Swapping residues in an antibody against a PEP-CTERM protein

The target is the PEP-CTERM protein-sorting domain-containing protein of Oxalicibacterium flavum: MILAGVLAVSCVGAYAANYDVDLGSPSPNGTYSGVFGGTQSVAGAFEDTFTFTPAVSGWALGSLITTSLNAYDDIEFTSATLNGVPFSFGNQGGGQYGFTTVSFLEGPLVIKVFGIAGPALAVGSAMAAAYSGTLSISAVPEPETYAMMLAGLGVFGFMARRRRKNEEREKEGAEPAMA

Our starting antibody Fv, numbered sequentially along each chain, is: VH: DVQLQESGPSLVKPSQTLSLTCSVTGDSITRGVWSWIRKFPGNRLEYMGYVFLEDFTNYNPSLKSRISITRDTSKNQYYLDLNSVTTEDTATYYCANNYYGYWGQGTLVTVSA VL: DIVLTQSPATLSVTPGNSVSLSCRASQSVSKYLHWYQQKSHESPRLLIKYATKRASGIPSRFSGSGSGTDFTLSINSVETEDFGMYFCQQDFGQPWTFGGGTKLEIK

Predicted structure:
């Protein structure tokens, strides 16, 4: 069940799911990485939304992958974005994979995945398929922000206000499996 | 503050490999995006490629398998190798960190017999 | 590749006058468009990042506008030190690309 404001979902004729993904603590050099994924049990179009916490800004890379289990329990990606930055998809061994470009994105980071579950099945058929992806972020302070922190004085209030505004932007990426 | 410095040969013969080093101080190359960019005679700039995080690289397709960007985190250096050069690879080569907009001074590399 | 087309190729201006430089992308780059200045024998210098944000230390006479495909760099009251090459650059789509440049020269 989607949240009350999102149940208008039923008017779109596609399944919509929302996930919160915890990136945990960064590595010592300020990098985050996370794994996410979705499952589908009914054939048809779907839209999954992944929101990552904490809301960090930085250079981000997104990846997605499916693996077909058989001709029926399958997922086909139609599009995906990381804060509006598109994934480019290719095919590998009976499945799809995709990556974003590495982009500087302001948090919160959000991946939206659009696809079709069980494309060889009648819509509404029972099935079982999954996909996974990664998000990698190198959280690097903007030069302005960094310089102001070092300069010291009344800058803290300014940074808090800028940080909140920056968190409203819609661009992100995920860590590739090969990294 | 971040500083970048290119080093390497200024003259390379055709068919050889051009190898350049970027030495970075003031930040770690294990974070952010670290790039190689070149400027041809006539003021055309070309983004050659970059390294990100755990050795993720992206290369301009125009350079295909000729380019390799690698790094040595213990020295805080990253490297450009460009194989099978021709006179058309004559350019000023820059290393850069694009997030901060810091560029090295650039090094002119001439490819000539 | 996302092609960035800069116009005009050359812009002659008397110091004190204002100018605008255009950069048009072959497809949307959202706000991921940056402006660089390069004077003779110098490295490029970042002027504007993300279409509208001045980089640290850049005078307020420089400003940027636009999003998507159409971008403008404006220089109010051009000073003699402003003459040189101006490049736009996008980092929204791979490969990352530069425009062909606009030469700003004294009239």
């Amino acid at each position: 069940m989607i949240l009350a404001g999102v149940l208008a979902v039923s008017c779109v004729g596609a399944y919509a799911a929302n996930y919160d993904v915890d990136l945990g603590s960064p590595s010592p050099n300020g990098t985050y990485s996370g794994v996410f994924g979705g499952t589908q049990s009914v054939a048809g179009a779907f839209e999954d939304t992944f929101t990552f916490t904490p809301a960090v800004s930085g250079w981000a890379l997104g990846s997605l992958i499916t693996t077909s289990l058989n001709a029926y329990d399958d997922i086909e990606f139609t599009s995906a974005t990381l804060n509006g930055v598109p994934f480019s998809f290719g095919n590998q061994g009976g499945g799809q994979y995709g990556f974003t470009t590495v982009s500087f994105l302001e948090g919160p980071l959000v991946i939206k995945v659009f696809g079709i579950a069980g494309p060889a099945l009648a819509v509404g058929s029972a099935m079982a398929a999954a996909y996974s992806g990664t998000l990698s972020i190198s959280a690097v302070p903007e030069p302005e922000t960094y310089a102001m922190m070092l300069a010291g004085l009344g800058v803290f209030g300014f940074m808090a206000r800028r940080r909140r505004k920056n968190e409203e932007r819609e661009k992100e990426g995920a860590e590739p499996a090969m990294a | 503050d971040v500083q970048l410095q290119e080093s390497g040969p200024s003259l390379v013969k055709p068919s050889q490999t051009l190898s350049l080093t970027c030495s970075v101080t003031g930040d770690s190359i294990t974070r952010g995006v670290w790039s190689w960019i070149r400027k041809f005679p006539g003021n055309r700039l070309e983004y050659m490629g970059y390294v990100f995080l755990e050795d993720f690289t992206n290369y301009n397709p125009s350079l295909k398998s000729r380019i390799s960007i690698t790094r040595d985190t213990s020295k805080n250096q990253y490297y450009l190798d460009l194989n099978s050069v021709t006179t058309e690879d004559t350019a000023t080569y820059y290393c850069a960190n694009n997030y901060y907009g810091y560029w090295g001074q650039g090094t002119l590399v001439t490819v000539s017999a | 590749d996302i092609v960035l087309t800069q116009s005009p190729a050359t812009l002659s201006v008397t110091p004190g006058n204002s100018v605008s430089l255009s950069c048009r992308a072959s497809q949307s780059v959202s706000k991921y468009l940056h402006w660089y200045q390069q004077k003779s024998h110098e490295s490029p210098r970042l002027l504007i990042k993300y279409a509208t944000k001045r980089a640290s230390g850049i005078p307020s006479r420089f400003s940027g506008s636009g999003s998507g495909t159409d971008f403008t760099l404006s220089i109010n009251s051009v000073e003699t030190e402003d003459f040189g090459m101006y490049f736009c650059q996008q980092d929204f789509g791979q490969p990352w690309t530069f425009g062909g440049g606009t030469k700003l020269e004294i009239k």

Every structure and outcome here is a computed prediction, and nothing is measured at the bench.

1. We begin with heavy-chain Y100M, in CDR-H3, where the tyrosine has no lasting contact with the target. Introduced into the binder, this swap gives a predicted affinity that is roughly conserved. The methionine finds no partner either. The pose shifts, and heavy-chain Y99 stops resting on target P141, while light-chain Y32 loses its hydrogen bond to target F104. Position 100 seems to contribute little, and the starting design remains the parent sequence.

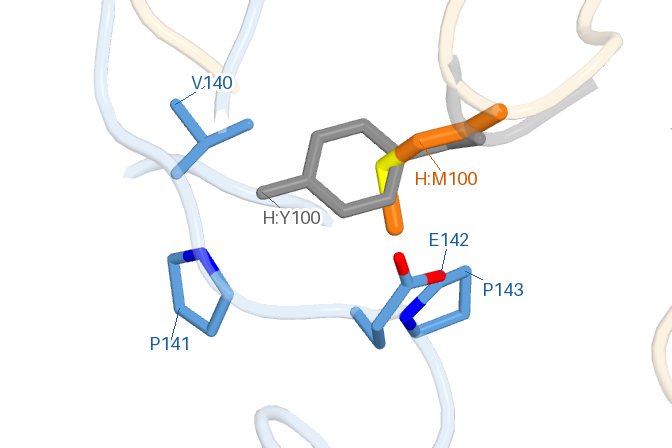
Heavy-chain Y100M is shown with the old side chain in gray, the new one in orange, and target V140 through P143 in blue. Here and below, any dashes link polar atoms that lie close in one sampled model; a bond that most other predictions lack is treated as absent in the text.

2. Next comes heavy-chain L53Q + heavy-chain N98H + light-chain W96Y. L53, in CDR-H2, lies against target T31, S136 and S138; N98, in CDR-H3, grazes target W59; and W96, in CDR-L3, hydrogen-bonds to target T101. Predicted binding under these swaps is improved. In a shifted pose, Q53 hydrogen-bonds to both serines and to the target backbone at I137 and S138. H98 settles against target W59, Y96 bonds to the backbone of target V102, and heavy-chain R31 gains bonds to target N29 and A139. An amide plausibly suits these polar strand residues better than leucine, although this trial cannot divide the credit. All three swaps enter the parent sequence.

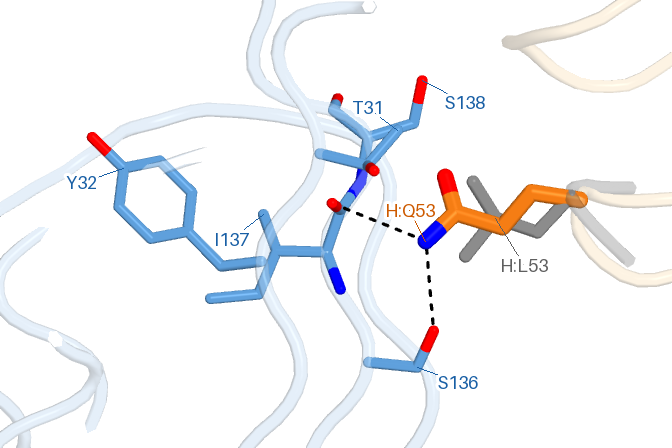
Heavy-chain L53Q is shown beside target T31, Y32, S136, I137 and S138.

3. Now take heavy-chain Q53L + Y99F. Q53 holds the hydrogen bonds we have just seen, and Y99, in CDR-H3, leans on target W59 and F104. Following these swaps, the complex is predicted to be less stable. Leucine offers only packing, F99 keeps only target W59, and heavy-chain T30 and R31 loosen their hold on target N29. The missing polar contacts are a likely cause, but either swap could contribute. We keep neither.

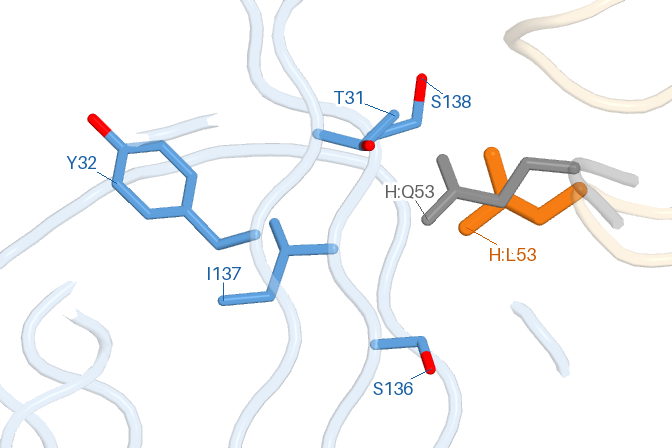
Heavy-chain Q53L appears with target T31, Y32 and S136 through S138.

4. This trial combines heavy-chain H98N + heavy-chain Y100E + light-chain Y96W. In the parent sequence, H98 touches target W59, Y100 touches target V140, and Y96 engages target T101 and V102. Introduced together, the swaps leave the modelled affinity about the same. N98 still meets target W59, W96 hydrogen-bonds to target T101, and E100 has no regular partner. These positions appear tolerant, unless opposing effects cancel. The parent sequence stands.

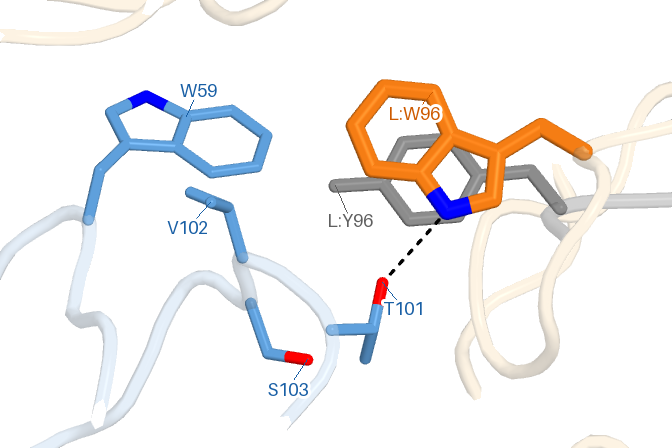
Light-chain Y96W is drawn with target W59, T101, V102 and S103.

5. Consider heavy-chain Q53L + light-chain T52S + light-chain Y96W. Q53 bonds along target S136 to S138, Y96 bonds to the backbone of target V102, and T52, in CDR-L2, has no consistent contact. Computed binding under this combination is impaired. L53 only packs, W96 bonds to target T101 instead, and S52 stays unengaged. The pose moves, and heavy-chain R31 lets go of target N29 and A139. Since Y96W is tolerated in trial 4, suspicion falls on the leucine. Nothing is carried forward.

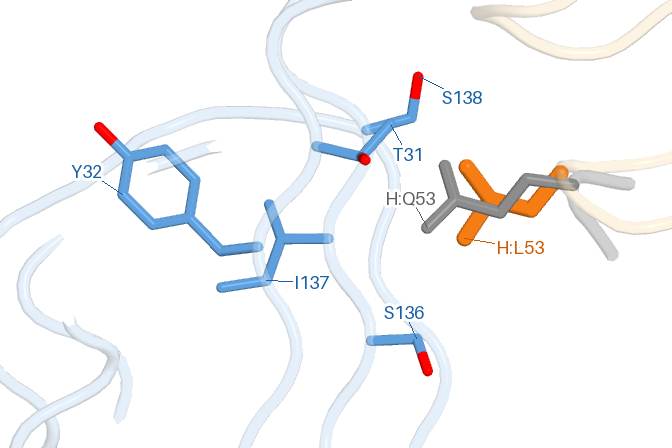
Target T31, Y32, S136, I137 and S138 are drawn around heavy-chain Q53L.

6. We turn to heavy-chain Y99Q, replacing the ring that lies against target W59 and F104. Following this swap, the modelled complex is more stable. Glutamine retains only target W59. As the pose adjusts, light-chain Y32 leaves target L105, and light-chain K53 loses its salt bridge to target E106. These contacts do not explain the gain, though position 99 evidently needs no aromatic ring. Q99 joins the parent sequence.

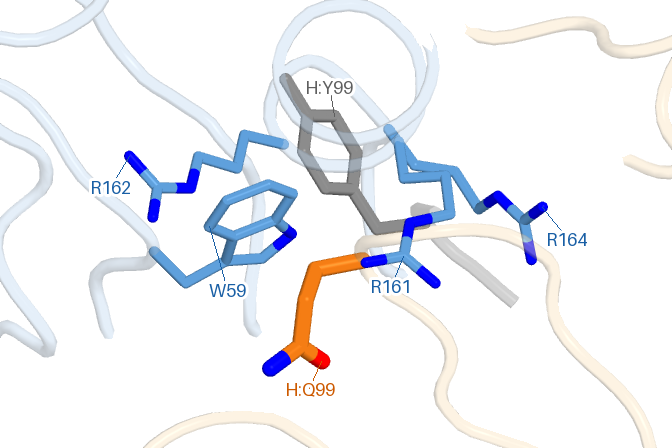
Heavy-chain Y99Q is shown with target W59, R161, R162 and R164, the old binder overlaid on the new pose.

7. Here we have heavy-chain T30S + heavy-chain R31Q + light-chain Y50I. In CDR-H1, T30 hydrogen-bonds to target N29, while R31 bonds to the backbone of target N29 and A139 and rests on target S138. Y50, in CDR-L2, touches target F104. Once in the binder, these swaps give a predicted affinity that is compromised. S30 only brushes target N29, Q31 holds target N29 but not A139, and I50 loses contact. Each side chain is smaller, so lost reach or packing could matter at any of them. The parent sequence is unchanged.

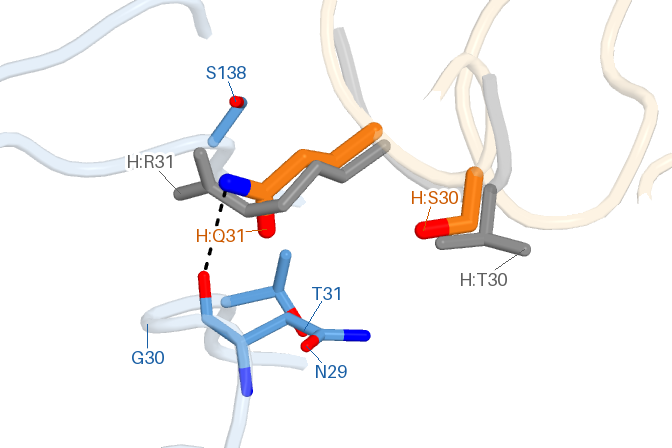
Heavy-chain T30S + R31Q appears with target N29, G30, T31 and S138, the old binder overlaid on the new pose.

8. What about heavy-chain R31F? The arginine links the target backbone at N29 and A139. Predicted binding under this swap is severely impaired. No reliable bound arrangement emerges, so we have no new contacts to inspect. Presumably a rigid ring without hydrogen-bond donors cannot replace a long, flexible side chain that donates to backbone carbonyls. We keep R31.

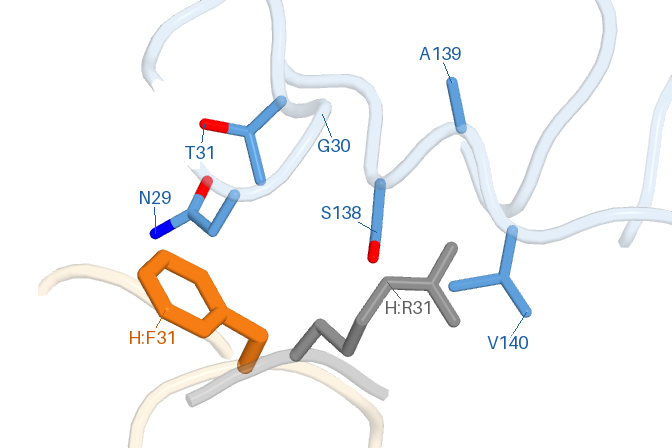
Heavy-chain R31F is drawn with target N29 through T31 and S138 through V140.

9. Now we take heavy-chain Q53L alone. Here the glutamine bonds to the target backbone at Y32, I137 and S138, and to the side chain of target S138. Following the swap, the complex is expected to be far less stable. Leucine still fits against target T31, S136 and S138, but those bonds vanish, and in the shifted pose heavy-chain R31 loses target S138 and A139. This isolates the value of Q53 and suggests that filling the site is insufficient without hydrogen bonding. Glutamine stays.

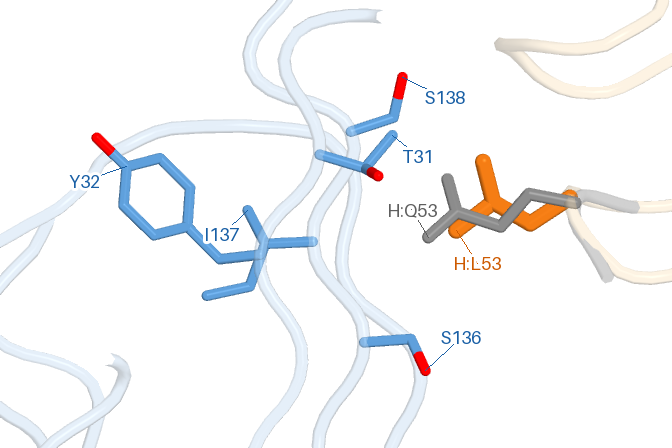
Heavy-chain Q53L is shown next to target T31, Y32 and S136 through S138.

10. The next swap is heavy-chain R31I, again replacing the link between target N29 and A139. Introduced into the binder, it gives a computed affinity that is badly compromised. The antibody cannot be placed on the target with any certainty. Isoleucine and phenylalanine differ in shape, but both lack arginine's charge and donors, which points to a need for polar chemistry. R31 remains.

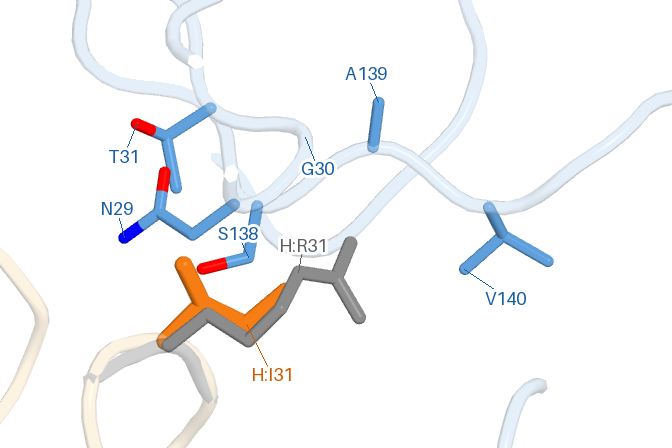
Heavy-chain R31I, overlaid on the earlier design's pose, appears with target N29 through T31 and S138 through V140.

11. We move to heavy-chain Y50V, in CDR-H2, where the tyrosine sits against target V102. Modelled binding under this swap is greatly impaired. The pose is too uncertain to read. Valine is hydrophobic too, but it may be too short to reach the target or to support neighbouring binder loops. The parent sequence keeps its tyrosine.

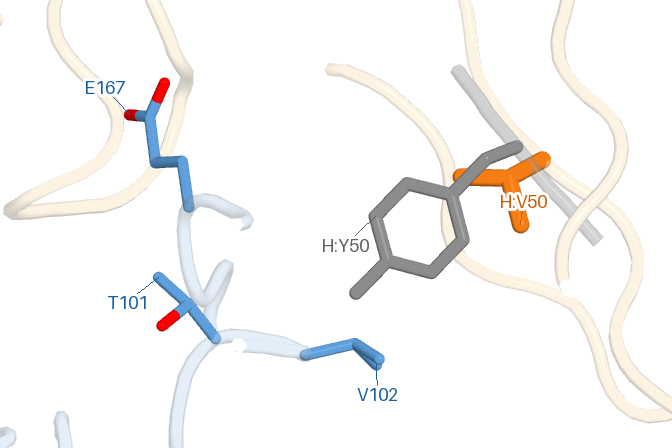
Heavy-chain Y50V, overlaid on the earlier design's pose, is shown with target T101, V102 and E167.

12. Take heavy-chain Q53M + heavy-chain D55R + light-chain Q90Y. Q53 bonds to the target's strands, whereas D55 in CDR-H2 and Q90 in CDR-L3 make no sustained contact. Following these swaps, the predicted complex is much less stable. No trustworthy pose is found. Methionine lacks glutamine's amide, which fits the leucine result, but the charge reversal or the bulky tyrosine could also disturb the loops. All three are dropped.

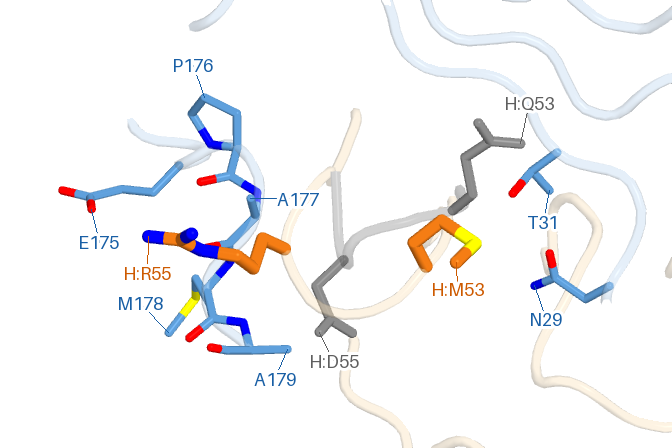
Heavy-chain Q53M + D55R, overlaid on the earlier design's pose, appears with target N29, T31 and E175 through A179.

13. Over in CDR-L3, we have light-chain Q94L + P95H. Q94 rests on target T101, and P95 has no persistent contact. Introduced into the binder, the pair gives a predicted affinity that is greatly improved. L94 nestles against target S88 and F99, and its backbone hydrogen-bonds to target T101, while H95 finds no partner. The pose shifts, adding bonds from heavy-chain R31, Y50 and E54 to target G30, T101 and S33, respectively. Leucine probably suits the aromatic surface, and removing proline may let the loop rearrange, but we cannot separate the effects. Both swaps enter the parent sequence.

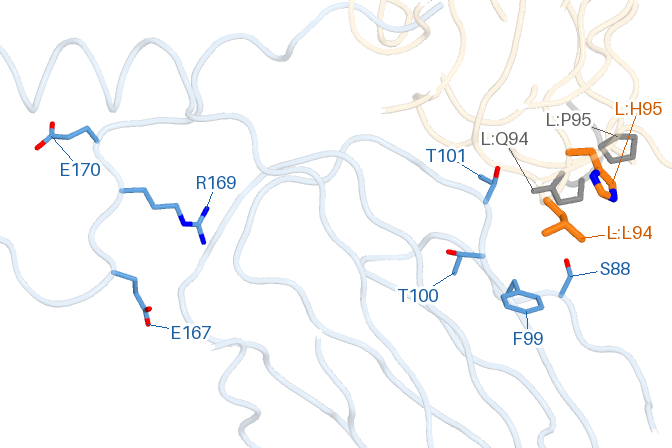
Light-chain Q94L + P95H is drawn with target residues including S88, F99, T100 and T101.

14. Now consider light-chain Y32P, in CDR-L1. The tyrosine touches target S103 and hydrogen-bonds to the backbone of target F104. Binding under this swap is predicted to be impaired. Proline keeps neither contact, the pose moves, and light-chain Y50 also loses target F104. The lost ring and hydroxyl probably matter, and proline may distort the loop. The swap is discarded.

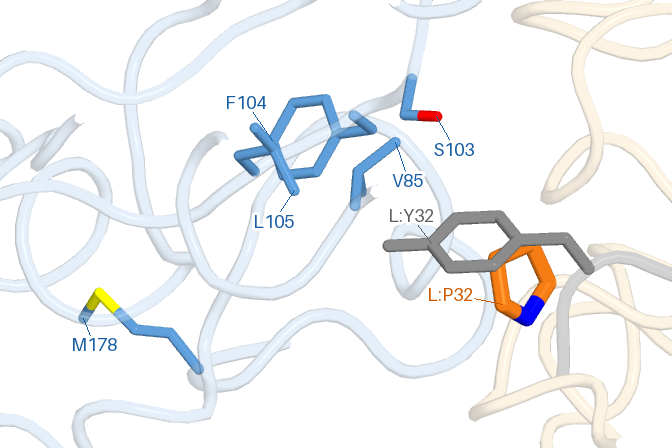
Light-chain Y32P is shown with target V85, S103, F104 and L105.

The best design overall comes from trial 13, and it is predicted to bind far better than the starting antibody. It carries heavy-chain L53Q + N98H + Y99Q and light-chain Q94L + P95H + W96Y: VH: DVQLQESGPSLVKPSQTLSLTCSVTGDSITRGVWSWIRKFPGNRLEYMGYVFQEDFTNYNPSLKSRISITRDTSKNQYYLDLNSVTTEDTATYYCANHQYGYWGQGTLVTVSA VL: DIVLTQSPATLSVTPGNSVSLSCRASQSVSKYLHWYQQKSHESPRLLIKYATKRASGIPSRFSGSGSGTDFTLSINSVETEDFGMYFCQQDFGLHYTFGGGTKLEIK

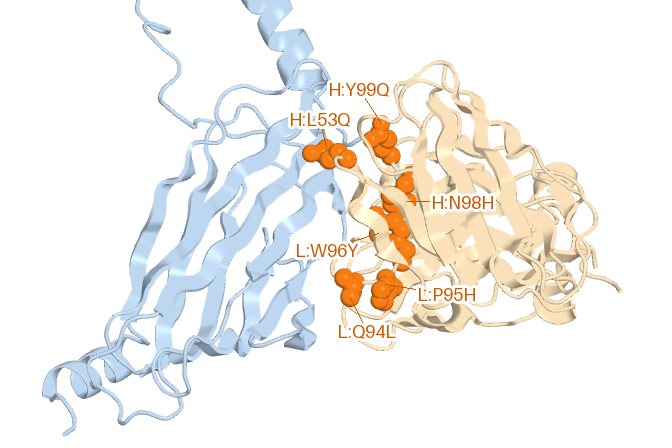
The whole final complex is shown with the target in pale blue, the binder in pale orange, and side chains that differ from the start as orange spheres.

So what does this target want? Along its backbone near N29 to Y32 and I137 to A139, the predictions favor long, hydrogen-bonding side chains: arginine at heavy-chain 31 and glutamine at heavy-chain 53. Around target V102 to F104, they favor tyrosines at heavy-chain 50 and light-chain 32, which can both pack and hydrogen-bond. Heavy-chain F52 and F56 cover the hydrophobic patch around target L61, and light-chain F92 covers target V85 and P86, though no trial tests them.

The predictions also favor glutamine over tyrosine at heavy-chain 99, beside target W59, and light-chain L94, paired with H95, for packing against target F99. Heavy-chain 98 and 100 and light-chain 96 look more permissive. What they advise against is a hydrophobic replacement at heavy-chain 31 or 53, a short valine at heavy-chain 50, or proline at light-chain 32.